# Editing an antibody Fv against a DUF4031 domain-containing protein

The target, a DUF4031 domain-containing protein from Actinomycetes: MTVYVDNARIPARVGRHATTWSHLFADTQDELHAFAARLGLRRSWFQDPVKIGKPFKARPGSRAAENWHYDVTESKRAQAVRLGAVEVSWRDAVAIINARYQAGQGAESEMEKQA

The starting Fv, numbered sequentially along each chain: VH: DVQLQESGPSLVKPSQTLSLTCSVTGDSINNYAWSWIRKFPGNRLEYMGYVDFLGSTYYNPSLKSRISITRDTSKNQYYLDLNSVTTEDTATYYCANLNLNYWGQGTLVTVSA VL: DIVLTQSPATLSVTPGNSVSLSCRASQSVYSALHWYQQKSHESPRLLIKYSSELLSGIPSRFSGSGSGTDFTLSINSVETEDFGMYFCQQRLRPLATFGGGTKLEIK

Folding the sequences together gives this model.
């Protein structure tokens, strides 16, 4: 439903070029992957905290596991915004992911009661 | 760089379909998602819906049964069809990108017998 | 649906005086609240994004503040070119919604 790009702009080098990284994320992973492909991002650049640790892999179902994203340069960030990504501050990105995580915890609790 | 221009009839009879075209220049429509917005007499804005870069559509629930937004990438245009109009659909219609930072000039459409 | 409620509906002001326009959201939109100006016979123009980020080319007498549900657009020393409609807008969800607008008019 919605794809987001934050304003982290973490300094980095890609090859010999100075750039910044911001985070591209979404309401669902399927929407994120489709959007990222349009940007020309490779699927292998996907940062899945359950599969890739820095320094540790996140536990499935944890809040940290919800931090899946792609890193985007300033150029790709601008392109993402043109394609319809919602610009959010880093603080708001955290709040959005927290709210998504909390909603999932409520839904899982209801399903457990029914089982 | 991106410029938008609405075109279509200025007068539509009740029960007919209102059909508008947005012509996009300065960039490919495949690089953006595209919206329709209308302003009623009395200055209230209503967001009508959008079409994304994959052609998927998202509509205001108040219009869901009557609205269609489509695009033609070969003509660099996208379209609004609003079915079964009434006088309550009299408004200035705008095309815009999804982020609402590029707008067309707007076109007044009057629905009158 | 996120409902945005603007107040007052109309503000009458003498040029040179300052005003504040209010926008209240029915649920938190964090800082993702944007302000538009629409003068007669023109398309809406984005003034402020993300509650307080003034766009390039917009006069510094405009400012914005707030987060969560309560937001304010301020115009310090209103000029004659500032009269028109002002709308708040959110796009945190896939569908944008607009406030009902505030008409700024000469007193």
């Amino acid at each position: 439903m919605t794809v987001y790009v934050d304003n982290a702009r973490i300094p980095a080098r890609v090859g010999r070029h100075a750039t910044t990284w911001s985070h591209l994320f979404a309401d669902t992973q399927d929407e994120l992957h489709a959007f990222a492909a349009r940007l020309g991002l490779r699927r292998s650049w996907f940062q899945d905290p359950v599969k890739i640790g820095k320094p540790f892999k996140a536990r499935p179902g944890s809040r940290a596991a919800e931090n899946w994203h792609y890193d985007v340069t300033e150029s790709k960030r601008a392109q993402a915004v043109r394609l319809g990504a919602v610009e959010v501050s880093w603080r708001d990105a955290v709040a959005i992911i927290n709210a998504r995580y909390q909603a999932g915890q409520g839904a899982e609790s209801e399903m457990e009661k029914q089982a | 760089d991106v410029q938008l221009q609405e075109s279509g009839p200025s007068l539509v009879k009740p029960s007919q379909t209102l059909s508008l075209t947005c012509s996009v220049t300065g960039d490919s429509i495949n690089n953006y998602a595209w919206s329709w917005i209308r302003k009623f007499p009395g200055n209230r804005l209503e967001y009508m819906g959008y079409v994304d870069f994959l052609g998927s559509t998202y509509y205001n629930p108040s219009l869901k049964s009557r609205i269609s937004i489509t695009r033609d990438t070969s003509k660099n245009q996208y379209y609004l069809d609003l079915n079964s109009v009434t006088t309550e659909d009299t408004a200035t219609y705008y095309c815009a990108n999804l982020n609402l930072n590029y707008w067309g000039q707007g076109t007044l459409v009057t629905v009158s017998a | 649906d996120i409902v945005l409620t603007q107040s007052p509906a109309t503000l009458s002001v003498t040029p040179g005086n300052s005003v504040s326009l209010s926008c209240r959201a029915s649920q938190s939109v964090y800082s993702a609240l944007h302000w538009y100006q629409q003068k007669s016979h023109e398309s809406p123009r984005l003034l402020i994004k993300y509650s307080s980020e003034l766009l390039s080319g917009i006069p510094s007498r405009f400012s914005g503040s707030g987060s969560g549900t309560d937001f304010t657009l301020s115009i310090n020393s209103v000029e004659t070119e500032d009269f028109g409609m002002y709308f708040c807008q959110q796009r945190l969800r896939p569908l944008a919604t607009f406030g009902g607008g505030t008409k700024l008019e000469i007193k």

All structures and binding outcomes here are computational predictions, not assay results.

## The heavy-chain loops and light-chain framework

Trial 1 made heavy-chain N31G in CDR-H1, and the predicted outcome was no real change in binding. Asn31 had only grazed target Arg82 and Leu83, and glycine still brushed Leu83, so the amide apparently contributed little. The starting design remained the template, the running best on which each trial was built.

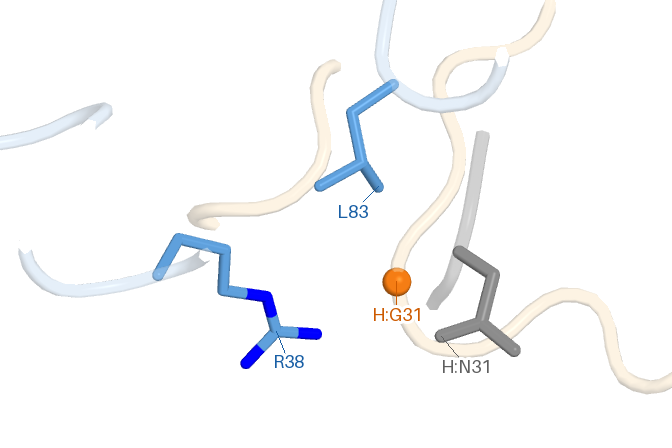
Heavy-chain N31G near target Arg38 and Leu83, with the old side chain in gray, the new in orange and target residues in blue. Dashes in these pictures mark polar contacts in a single prediction; the text counts only contacts that most of the models share.

With heavy-chain L98A in CDR-H3, trial 2 was expected to bind equally well. Leu98 had rested against target Gly84, whereas alanine made no lasting contact. Heavy-chain Asn31 gained a hydrogen bond to target Arg38, possibly offsetting the loss. The template kept leucine.

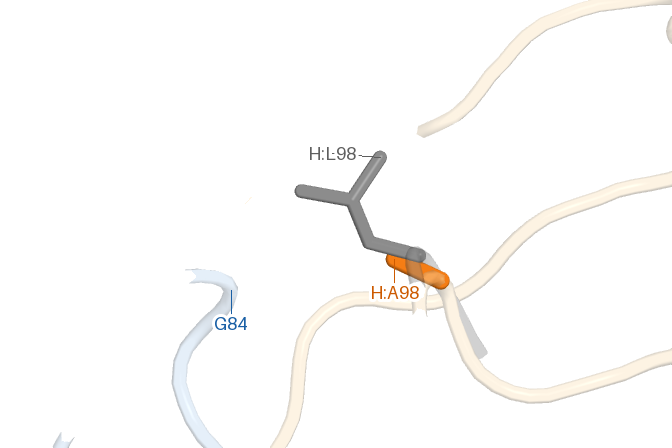
Heavy-chain L98A beside target Gly84.

For the light-chain K49L variant in trial 3, predicted affinity declined sharply. Lys49, a framework residue, had no stable contact with the target, yet with leucine the complex could not be modelled confidently. The contacts did not explain this, and lysine stayed.

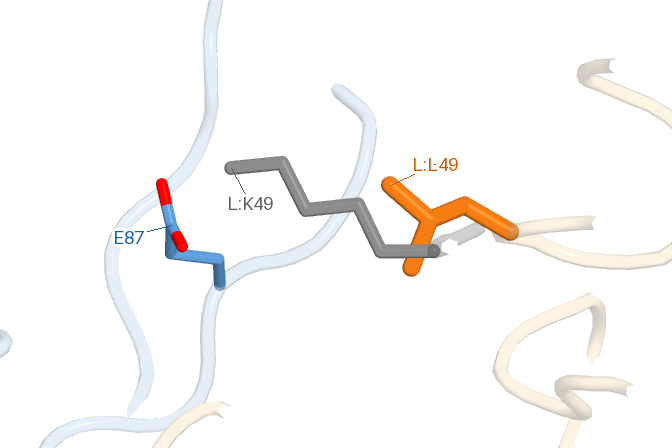
Light-chain K49L near target Glu87.

The computed outcome of trial 4, heavy-chain A33G in CDR-H1, was essentially unchanged binding. Alanine had lightly touched target Arg82 and Leu83, and glycine touched only Leu83. The methyl group seemed dispensable, but the edit was not adopted.

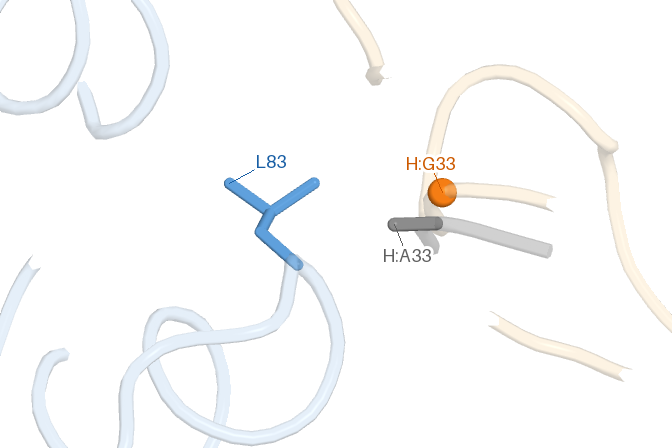
Heavy-chain A33G beside target Leu83.

## CDR-H1 and the light-chain loops

When trial 5 combined heavy-chain N31D with light-chain P94L in CDR-L3, the Fv was predicted to bind about as well. Asp31 skimmed target Arg82 and Leu83 as asparagine had, forming no salt bridge. Leu94 lay against target Met1, where proline had only brushed Met1 and Thr2. That contact, at a possibly mobile chain end, came with no net benefit, and neither edit was kept.

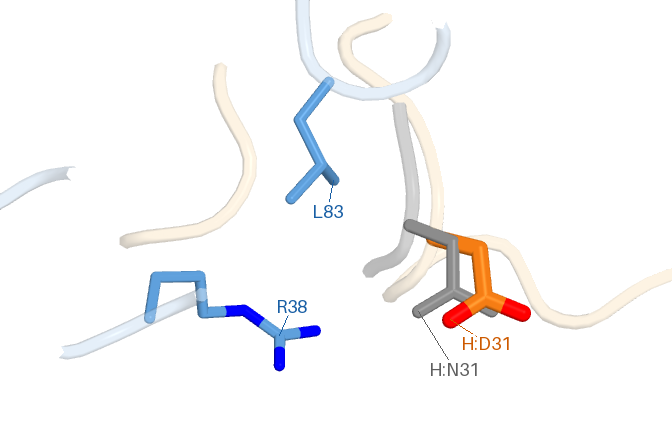
Heavy-chain N31D near target Arg38 and Leu83.

For light-chain R93K in CDR-L3, trial 6, modelled affinity held steady. Arg93 had made glancing contact with target Thr2 and Tyr4, while lysine formed a salt bridge with target Asp27. The cost of shedding water can cancel much of an ion pair's attraction, which may have happened here. The template was unchanged.

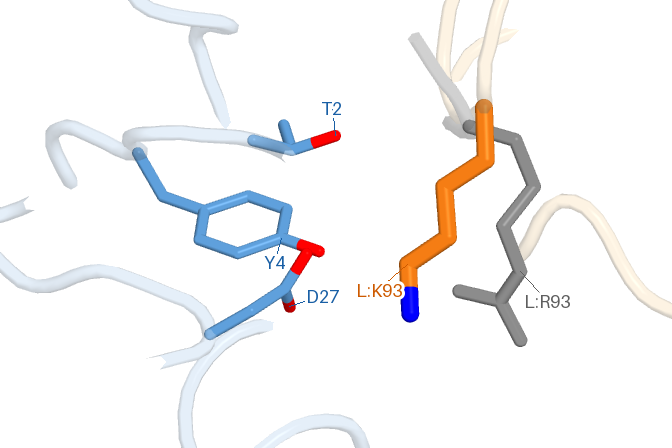
Light-chain R93K among target Thr2, Tyr4 and Asp27.

The outcome of trial 7, light-chain Y50H in CDR-L2, was a predicted gain in binding. Tyr50 had packed against the target's strand residues Glu87 and Val88 and hydrogen-bonded to their backbone. Histidine retained only the packing on Glu87, so the contacts did not account for the gain, though a smaller ring may have fitted more easily. Y50H entered the template.

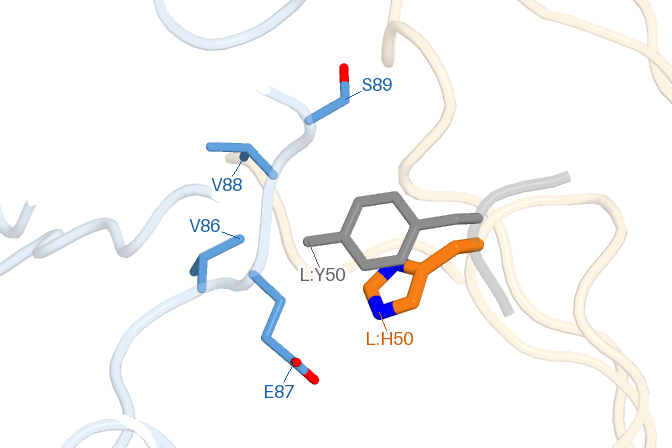
Light-chain Y50H alongside target Val86, Glu87, Val88 and Ser89.

## CDR-H3 and CDR-L1

With heavy-chain N99G in CDR-H3, trial 8 was expected to bind far worse. Asn99 had hydrogen-bonded to the backbone of target Val81, in a helix, and the glycine variant had no reliable placement on the target. Losing that anchor and loosening the loop could both have contributed. Asparagine was retained.

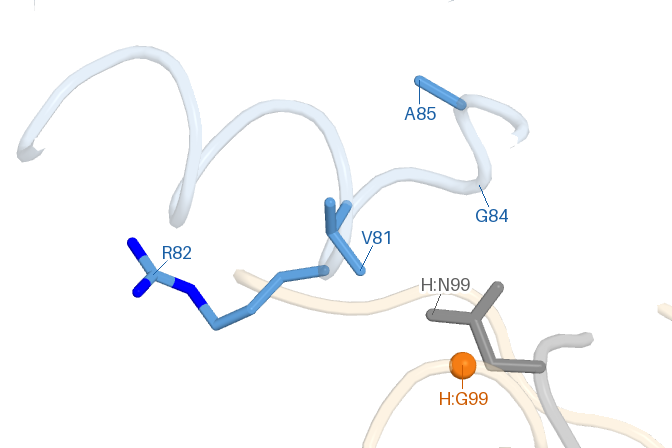
Heavy-chain N99G near target Val81, Arg82, Gly84 and Ala85.

For light-chain Y30W in CDR-L1, trial 9, predicted affinity declined. Both rings lay against Asp92, Ala95 and Ile96 on a target helix, but with tryptophan a backbone hydrogen bond between heavy-chain Asn30 and target Arg38 disappeared. The bulkier ring may have shifted the Fv without reaching any new partner. Tyrosine stayed.

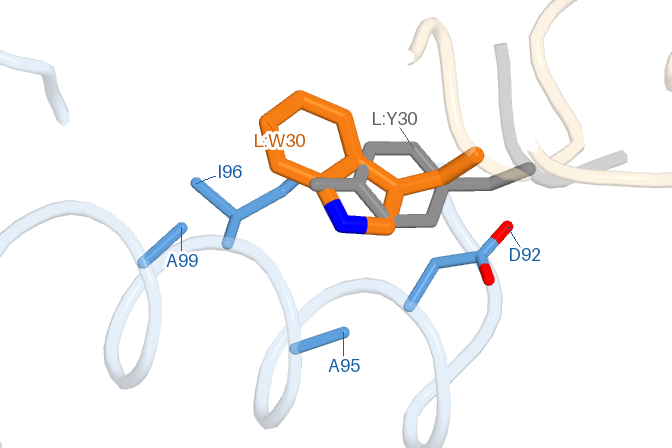
Light-chain Y30W against target Asp92, Ala95, Ile96 and Ala99.

## Around target Arg38 and Arg82

Trial 10 paired heavy-chain N31R with heavy-chain F53N in CDR-H2, and the outcome was a gain in predicted binding. Phe53 had packed against target Phe35, Arg38 and Leu83. Asn53 kept the Leu83 contact and hydrogen-bonded to Arg38, which also gained a salt bridge with heavy-chain Asp52 and packing from Asp52 and heavy-chain Leu54. Arg31 replaced asparagine's light contacts with a positive charge close to target Arg82.

Hydrogen bonds were lost between the heavy-chain Asn30 backbone and target Arg38, and between light-chain Arg91 and the target Ala85 backbone. The more polar setting for Arg38 plausibly outweighed these costs, although this trial could not separate the edits. Both joined the template.

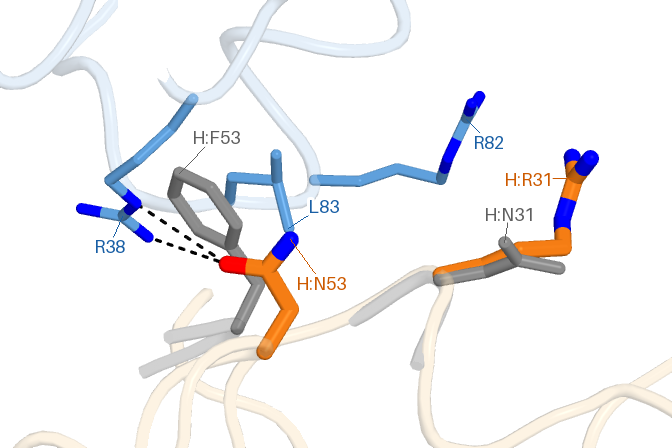
Heavy-chain F53N and N31R near target Arg38, Arg82 and Leu83, with the old binder laid onto the new pose.

With heavy-chain Y32N in CDR-H1, trial 11 was modelled as binding equally well. Asparagine leaned on target Arg82 as tyrosine had, suggesting that a ring was not required. Heavy-chain Arg31 no longer sat close to Arg82, and light-chain Arg93 gained a hydrogen bond to target Thr2, to no net effect. The edit was set aside.

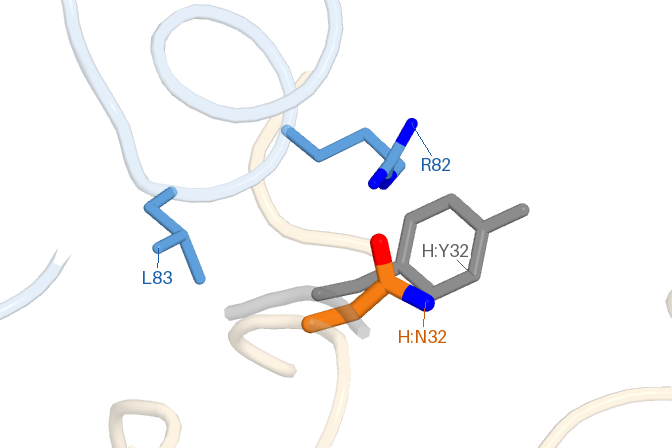
Heavy-chain Y32N beside target Arg82 and Leu83.

## The CDR-L1 and CDR-L3 contacts

For light-chain Y30R in trial 12, computed affinity fell steeply. Arginine still met target Asp92 and Ile96, but lost tyrosine's contact with Ala95 and made no salt bridge to Asp92. A flexible, charged side chain probably covered this partly nonpolar helix face poorly. The template kept Tyr30.

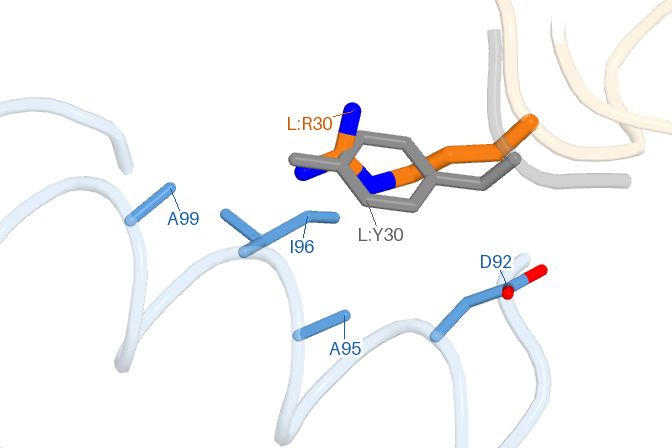
Light-chain Y30R against target Asp92, Ala95, Ile96 and Ala99.

The predicted outcome of trial 13, light-chain P94M, was no real change in binding. In the current template Pro94 rested on target Met1, which methionine merely brushed. As with leucine earlier, the extent of this contact seemed to matter little. Proline stayed.

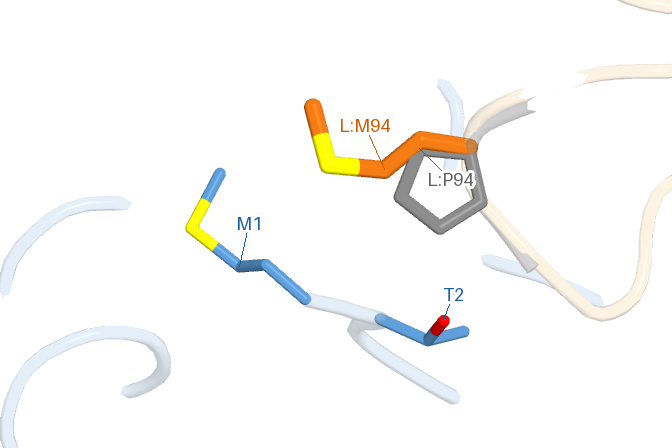
Light-chain P94M near target Met1 and Thr2.

## CDR-H1 beside target Arg82

With heavy-chain Y32F, trial 14 was expected to bind just as well. Phenylalanine preserved the packing against target Arg82, and light-chain Arg93 again picked up a hydrogen bond to target Thr2. Neither the hydroxyl nor, given Y32N, the ring appeared essential. The edit was not carried forward.

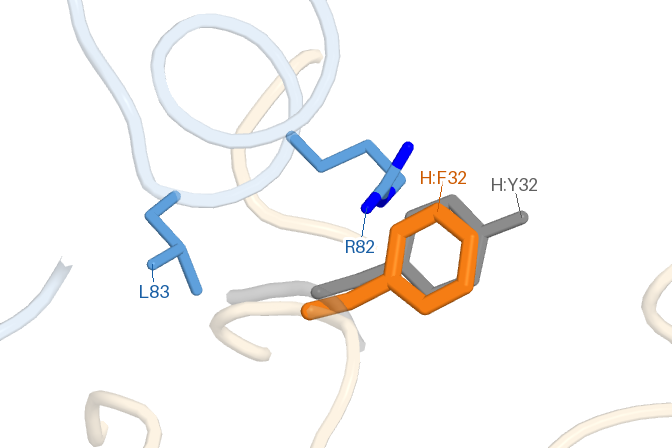
Heavy-chain Y32F beside target Arg82 and Leu83.

For the heavy-chain reversion R31N in trial 15, predicted affinity held steady. Asparagine removed the like charge near target Arg82 and only grazed Arg82 and Leu83. Since this variant kept Asn53, it pointed to F53N as the source of the gain in trial 10. Arg31 remained in the template.

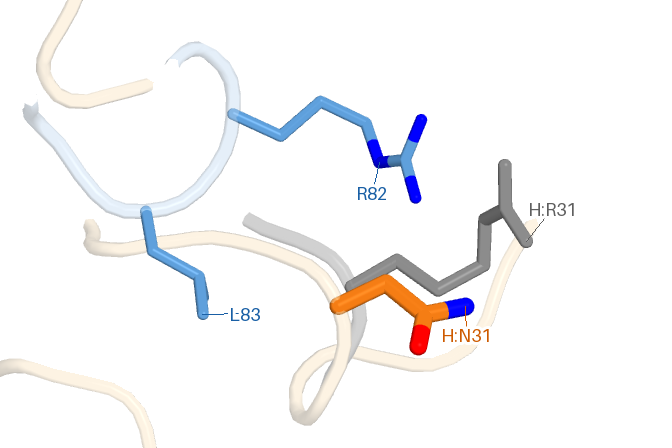
Heavy-chain R31N near target Arg82 and Leu83.

## The light chain at the target's helix and strands

The outcome of trial 16, light-chain Y30K with R93K, was a large predicted loss of binding. In the template, Tyr30 covered target Asp92, Ala95 and Ile96, while Arg93 hydrogen-bonded to target Tyr4 and formed a salt bridge with Asp27. No dependable complex emerged with the lysines. Y30K was the likelier cause, given the Y30R result and the neutrality of R93K alone, though that was tested on an earlier template. Neither edit was kept.

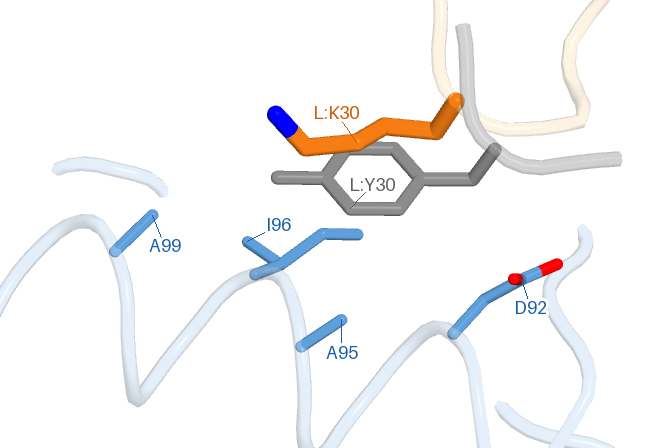
Light-chain Y30K near target Asp92, Ala95, Ile96 and Ala99.

With light-chain A32V in CDR-L1, trial 17 was predicted to bind better. Alanine had made no lasting contact, whereas valine reached Val86 on a target strand, and light-chain His50 gained a hydrogen bond to the target Glu87 backbone. The branched side chain probably filled a small nonpolar gap. A32V entered the template.

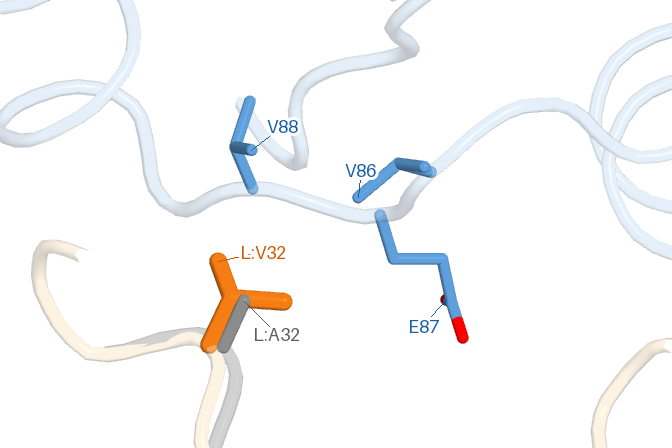
Light-chain A32V alongside target Val86, Glu87 and Val88.

## What the predictions favor

The best design carried heavy-chain N31R and F53N with light-chain A32V and Y50H. It was predicted to bind far better than the start, through a confidently modelled interface.

Its sequence: VH: DVQLQESGPSLVKPSQTLSLTCSVTGDSINRYAWSWIRKFPGNRLEYMGYVDNLGSTYYNPSLKSRISITRDTSKNQYYLDLNSVTTEDTATYYCANLNLNYWGQGTLVTVSA VL: DIVLTQSPATLSVTPGNSVSLSCRASQSVYSVLHWYQQKSHESPRLLIKHSSELLSGIPSRFSGSGSGTDFTLSINSVETEDFGMYFCQQRLRPLATFGGGTKLEIK

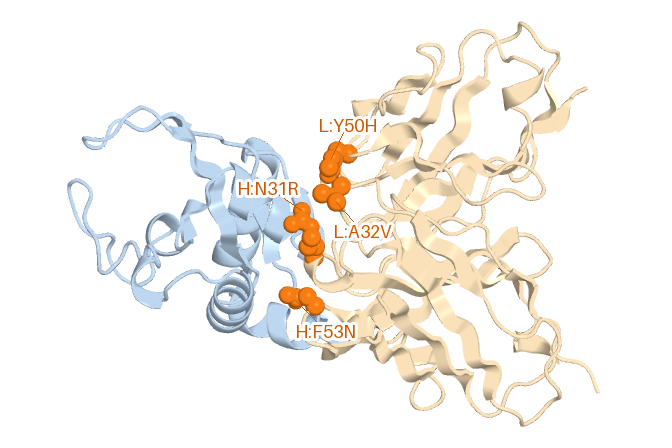
The whole final complex, with the target in pale blue, the binder in pale orange and side chains that differ from the start as orange spheres.

On the light chain, the predictions favored tyrosine at position 30 over the target's Asp92, Ala95 and Ile96, valine at 32 against target Val86, and histidine rather than tyrosine at 50 beside target Glu87. On the heavy chain, they favored a small polar residue at 53, joining Asp52 and Leu54 around target Arg38, and Asn99 bonded to the target Val81 backbone. Light-chain Ser31, Arg91 and Leu92 also formed hydrogen bonds in the final model but were never varied.

Heavy-chain positions 31, 32, 33 and 98 and light-chain 93 and 94 generally tolerated the edits tried, and a new contact alone did not guarantee better predicted binding. The predictions argued against tryptophan or a positive charge at light-chain 30, glycine at heavy-chain 99, and leucine in place of light-chain Lys49, even though that lysine had no stable contact with the target.